Designing a minibinder against the chemoreceptor glutamine deamidase CheD

A tryptophan in a loop is the most distinctive residue of this site on CheD from Ohtaekwangia. The site is built largely from loops, which offer both hydrophobic side chains and backbone groups available for hydrogen bonding.

Target sequence: MRIKMLNINEMDVSAEPVVYICYGLGSCIGLFLADRTKGLSGGVHIPLPHLSGPSEWKDAISLIDELLQAFQAGGSDLNTLRAKVTGGAQVYGNQVGIGTQNAAVVLKQLCDRKVYIAATDLGGTVSRTARYNSHSGELGFHS

Starting binder sequence: QSLSADSKETREFLISLLEEQIEQLEEVEKEAEKEDDEELKRAARNAIRILRILIDILRRMRQ

Structure prediction before any mutation:
């Protein structure tokens, strides 16, 4: 089974079996999507919530939009997607709250787009590495 | 609620975040080497290279 490491801002969509790994999710979010009807899986590693103003840097809103567009290009309807979401820890700088903001933006985007959220492991103070197995649909964690 | 896209604070936060990711990936590379997992070792090395390029880009924008 192919292993695909997703760096910050990277995403993938695959019709073939794959294990997606997001290493060291502190404030970042690992978002994984599956469409069992179309046989597609995907994921993205999201570092930032919402950016205001012109930027060459991507945020959660643009990354989720790109990922959903890639599923739609593969034939998915958004209502057949299942999401699993992890990360968003508050590792340092409680006053900054980037992990909490990331989690909030990602959850709101999924809800607004009517994407079913099957599982979450969000928040806390411990970073985690996520492994998503596209064949089983299982999301595992290591800290 | 939202970060300023071109702020120095945002760039500095991104650089520190990428540096933390590199540290995690360096440990992954070491463990992959111990276990003779060549595929994971190469994946970790490639990920690190990409992150260093991103850091360089962010530092040049600050200058």

The binder has 63 residues and meets the target with an N-terminal loop and two helices. Each design below makes one edit to the incumbent, the best design so far, and is compared with it. All structures and effects on binding described here come from computation, and none from a laboratory measurement.

1. Q: What does F13→Y do in the binder's first helix? A: It comes out ahead in the prediction and becomes the incumbent. The phenylalanine rests against the target's L48 and I98. Tyrosine keeps both contacts and adds hydrogen bonds to the target's S27 and the backbone of P47. The likely benefit is that its hydroxyl finds polar partners while the ring retains its hydrophobic ones.

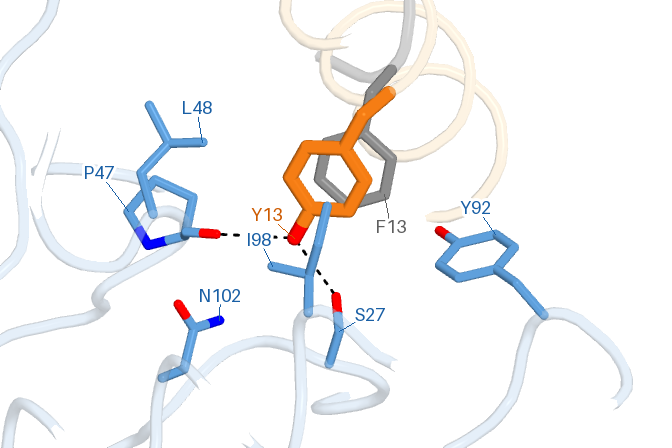
F13→Y beside the target's S27, P47, L48 and I98, with the old side chain in gray, the new one in orange and target residues in blue. Each close-up shows one of several predicted models, with close polar atoms joined by dashes; the text goes by what most predictions agree on, which may be fewer bonds.

2. Q: How does Q21→E, further along that helix, fare? A: It is predicted to be very harmful and is dropped. The glutamine lies against the target's I8 and hydrogen-bonds to the backbone of Y23 and G24. With glutamate, the binder cannot be placed with confidence. A glutamine amide can both donate and accept hydrogen bonds, whereas a carboxylate only accepts them and is costly to bury, which may explain the loss.

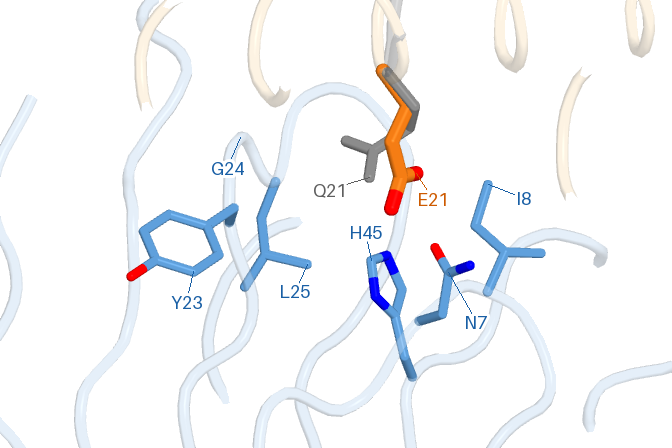
Q21→E laid onto the earlier design's pose, near the target's I8, Y23 and G24.

3. Q: What follows from L25→M in the binder's first helix? A: The score is about level, so the incumbent stays. Methionine touches the target's M5 and Y23, just as leucine does. Elsewhere, the binder's Q24 gains contact with Y23, and its A47 loses a backbone hydrogen bond to the target's N7. This patch seems to accept either of these similarly sized hydrophobic side chains.

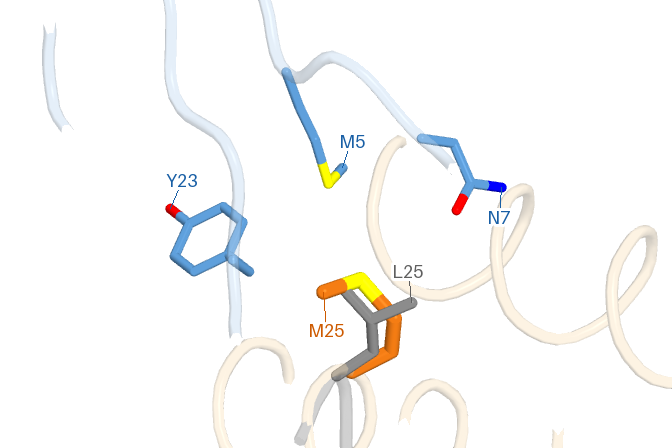
L25→M with the target's M5, N7 and Y23.

4. Q: And Q21→K, a positive charge in the first helix? A: It is inferior by the score, and glutamine stays. Lysine preserves the contact with the target's I8 and the hydrogen bonds to the Y23 and G24 backbone, and even adds one to H45. The contacts alone therefore do not explain the result. Together with the glutamate design, it suggests that this spot prefers a neutral side chain to either charge.

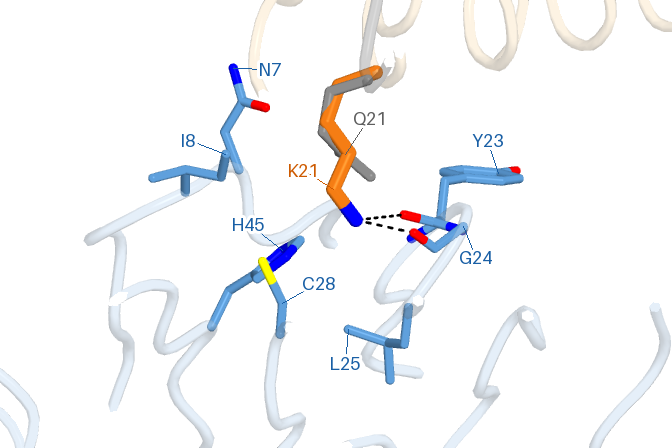
Q21→K among the target's I8, Y23, G24 and H45.

5. Q: What happens with L14→V in the binder's first helix? A: It falls far behind in the prediction and is discarded. Leucine spans the target's L48 and W57, while the valine design has no reliable bound arrangement. Valine is shorter and less favorable in a helix, so it may fail to reach both partners, unsettle the helix, or both.

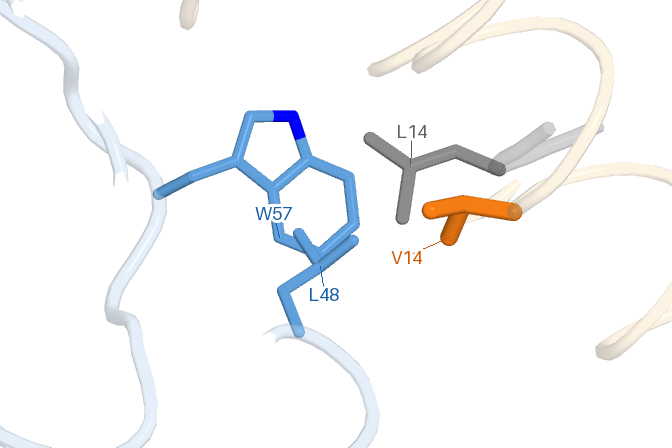
L14→V with the target's L48 and W57.

6. Q: How does L3→F play out in the binder's N-terminal loop? A: It is predicted to be harmful, so leucine stays. Leucine nestles among the target's P49, L51 and I98. Phenylalanine keeps P49 and I98 but trades L51 for L48, and the backbone hydrogen bonds to the target's H50 and S52 survive. The binder's Q24 also loses touch with the target's G24. The flat ring probably fits this hollow less well than a branched aliphatic side chain.

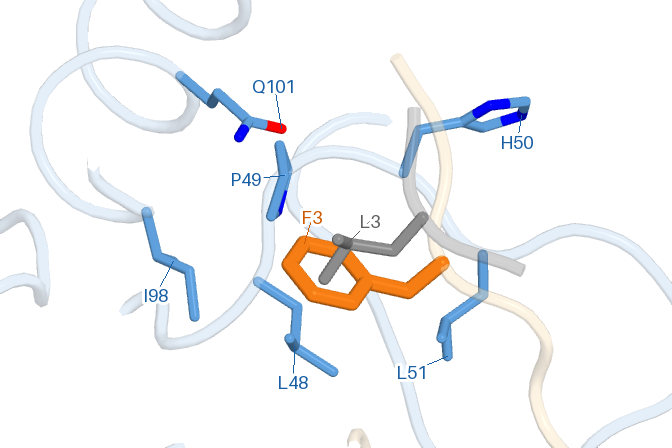
L3→F near the target's L48, P49, H50, L51 and I98.

7. Q: What does Y13→W bring to the first helix? A: The design is far inferior by the score, and tyrosine is retained. Tyrosine combines contacts to the target's L48 and I98 with hydrogen bonds to S27 and the P47 backbone. With tryptophan, the model settles on no trustworthy complex. Since phenylalanine is also accommodated here, the double ring's bulk is a likelier cause than the missing hydroxyl alone.

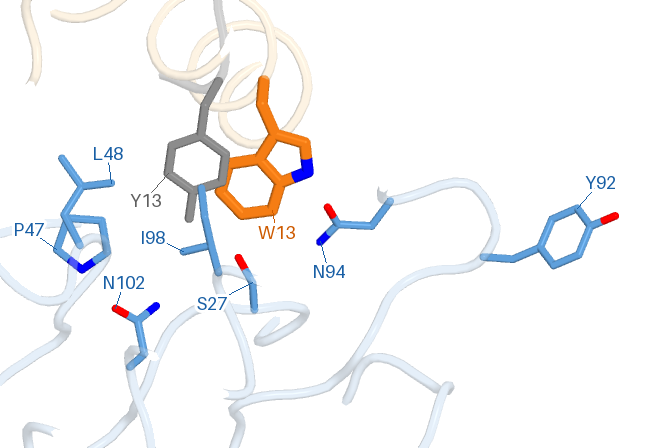
Y13→W with the target's S27, P47, L48 and I98.

8. Q: Where does L14→W, at the neighboring binder position, land? A: Far behind the incumbent in the prediction, and it is not kept. Leucine's contacts with the target's L48 and W57 give way to an uncertain placement of the whole binder. With both the smaller valine and the larger tryptophan faring badly, the space appears closely matched to leucine's size and shape.

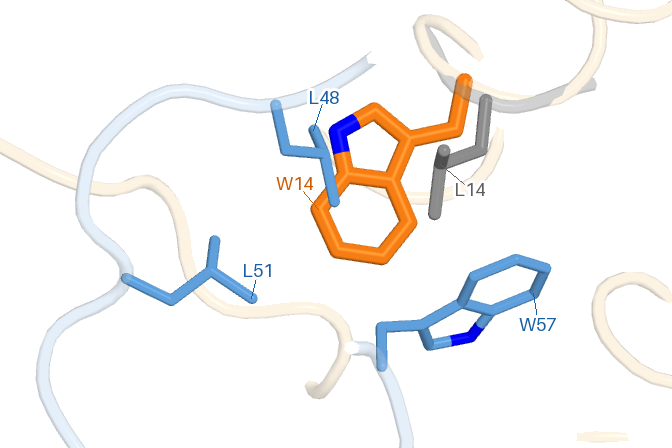
L14→W laid onto the earlier design's pose, beside the target's L48, L51 and W57.

9. Q: What comes of I57→R in the binder's second helix? A: It is predicted to be helpful, and this design, carrying F13→Y + I57→R, is the new incumbent. Neither isoleucine nor arginine touches the target consistently here, so direct contacts do not account for the gain. Arginine might suit a solvent-facing position better, or favor the helix, but both ideas are conjecture.

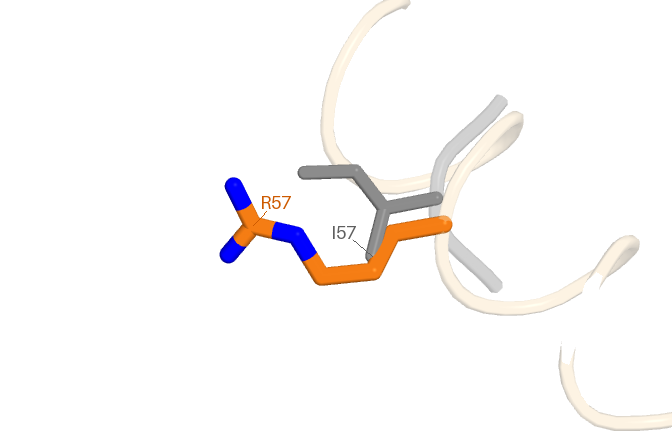
I57→R, with no target residue close enough to be drawn.

10. Q: How does L14→W fare now that the binder carries R57? A: Again it is predicted to be very harmful, and L14 stays. Where leucine sits against the target's L48 and W57, tryptophan once more leaves the binding geometry unresolved. The repeat supports the inference that this space cannot take so large a ring.

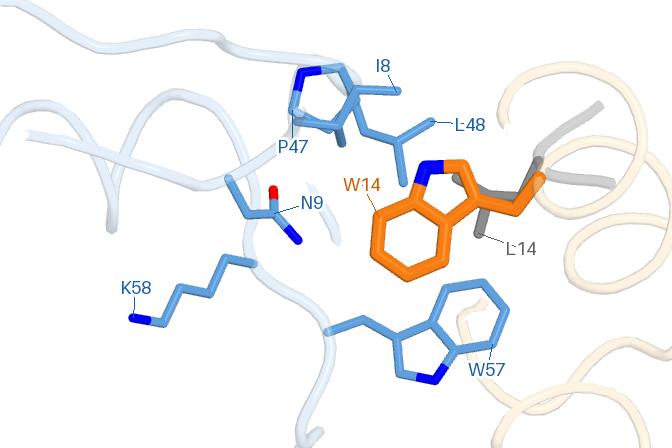
L14→W near the target's I8, P47, L48 and W57.

11. Q: What is the effect of V28→I, late in the first helix? A: It comes out far behind in the prediction and is set aside. Valine touches the target's Y23, whereas isoleucine touches M5 instead. The binder's Q21 gains contact with Y23 and a hydrogen bond to H45, its Q24 gains a hydrogen bond to the target's G24 backbone, and its Q1 loses the target's Q101. One extra methylene may shift how the helix sits, though these changes do not clearly explain so large a drop.

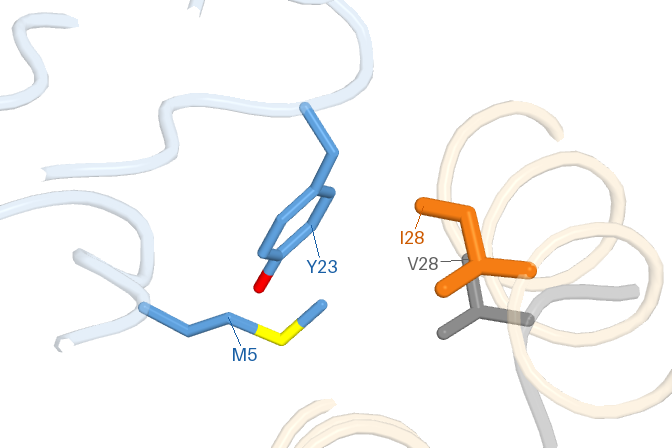
V28→I with the target's M5 and Y23.

12. Q: What does Q21→E do in the present incumbent? A: It is far inferior by the score, as before, and is dropped. Glutamate only grazes the target's L6, N7, I8, Y23 and H45, without glutamine's hydrogen bonds to the Y23 and G24 backbone. The binder's A5, T10 and L14 gain contacts, while its Q1, L17 and Q24 lose some. This fits the idea that the neutral amide helps hold the helix in register.

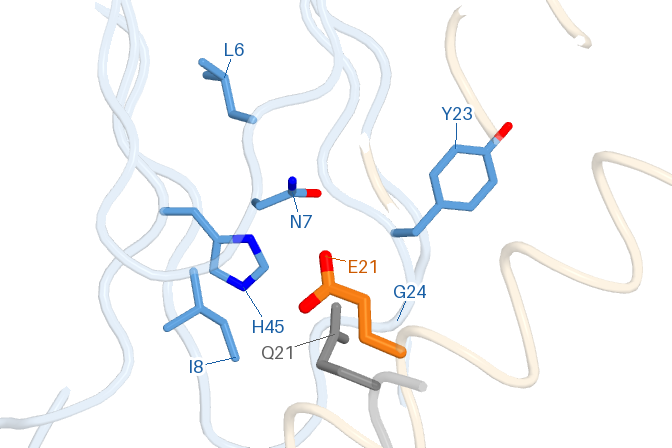
Q21→E near the target's L6, N7, I8, Y23, G24 and H45.

13. Q: What about L17→I, in the middle of the first helix? A: It is predicted to be harmless but no advance, so leucine remains. Leucine meets the target's I8, C28 and P47, and isoleucine meets only I8 and P47. The C28 contact seems dispensable as long as a hydrophobic side chain covers the other two.

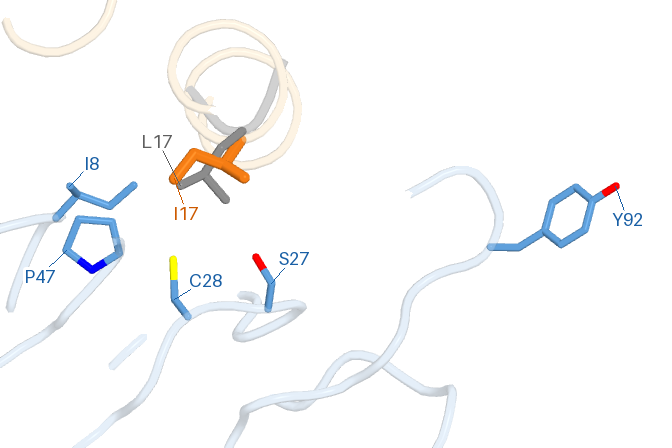
L17→I with the target's I8, C28 and P47.

14. Q: How does L54→E turn out in the binder's second helix? A: It roughly ties in the prediction, leaving the incumbent in place. Both side chains lie against the target's W57, and with glutamate the binder's L18 also reaches that ring. Glutamate's methylenes may supply the contact while its charge points toward water, which would explain the tolerance.

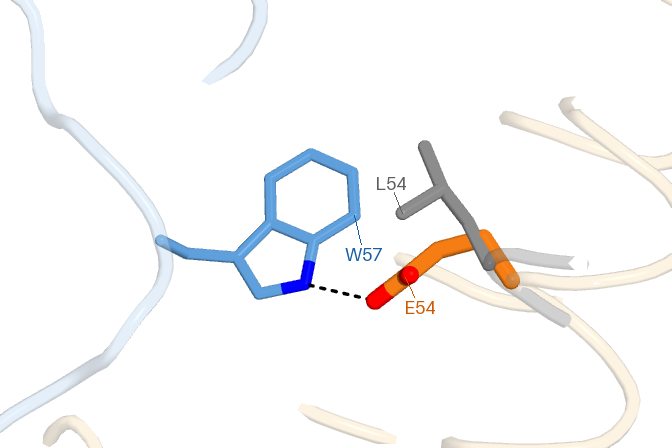
L54→E beside the target's W57.

15. Q: What results from E20→Y in the binder's first helix? A: The score is essentially unchanged, and the edit is not carried forward. Glutamate leans on the target's Y92, while tyrosine instead touches S127 and hydrogen-bonds to it. Exchanging one apparently peripheral partner for another seems to bring no net benefit.

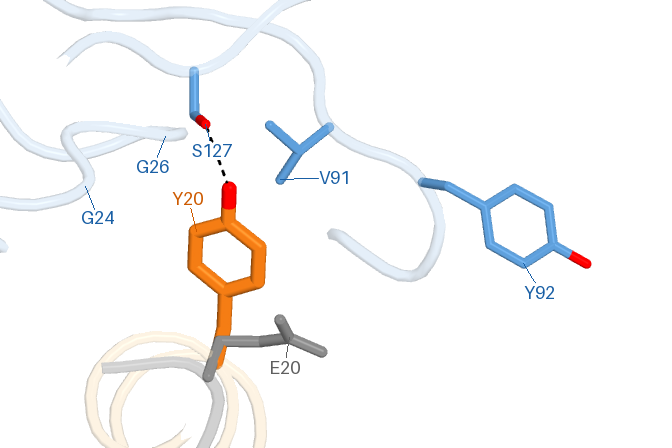
E20→Y near the target's V91, Y92 and S127.

16. Q: What does L51→F do in the binder's second helix? A: It is superior by the score and takes over as the incumbent. Phenylalanine lies against the target's N7, as leucine does. The binder's L18 gains contact with the target's W57 while its L58 loses it, and its Y13 loses the hydrogen bond to the target's S27. The broader ring may cover N7 better or adjust how the helices sit, but the contacts do not settle the cause.

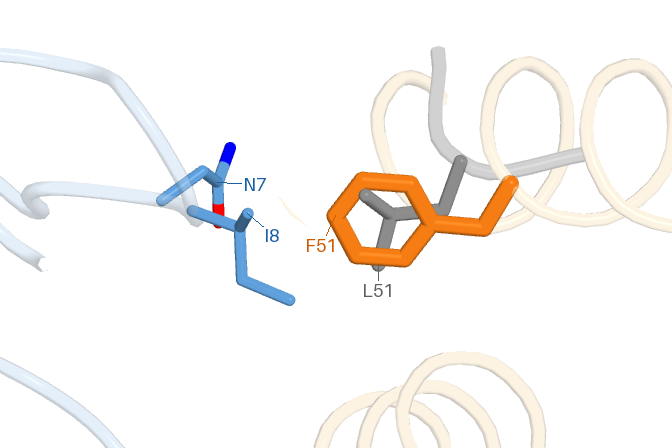
L51→F with the target's N7 and I8.

The best design overall carries F13→Y + I57→R + L51→F. It comes out far ahead of the starting binder in the prediction, with a confidently modelled interface. In this complex the binder's R57 forms a salt bridge with the target's E56, a contact not seen consistently when that edit first appears.

Final binder sequence: QSLSADSKETREYLISLLEEQIEQLEEVEKEAEKEDDEELKRAARNAIRIFRILIDRLRRMRQ

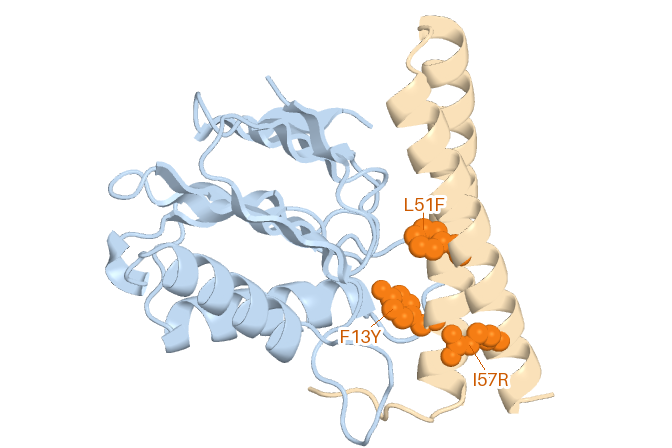
The whole final complex, with the target in pale blue, the binder in pale orange and the side chains that differ from the start as orange spheres.

The predictions favor a binder whose first helix carries the interface with closely fitted side chains. Position 13 does best with tyrosine, its ring against the target's L48 and I98 and its hydroxyl toward the P47 backbone. Position 14 calls for leucine between the target's L48 and W57, position 21 for neutral glutamine at the Y23 and G24 backbone, and position 28 for compact valine against Y23. In the binder's loop, leucine is preferred at position 3, where the backbone pairs with the target's H50 and S52. In the second helix, the predictions favor phenylalanine at 51, beside the target's N7, and arginine at 57.

There is more freedom at binder positions 17 and 25, which accept a similar hydrophobic residue, and at 20 and 54, which tolerate a change in charge. The predictions argue against tryptophan at 13 or 14, valine at 14, either charge at 21, isoleucine at 28 and phenylalanine at 3. On this target, they reward side chains of the right shape and polarity more reliably than added bulk or extra hydrogen bonds.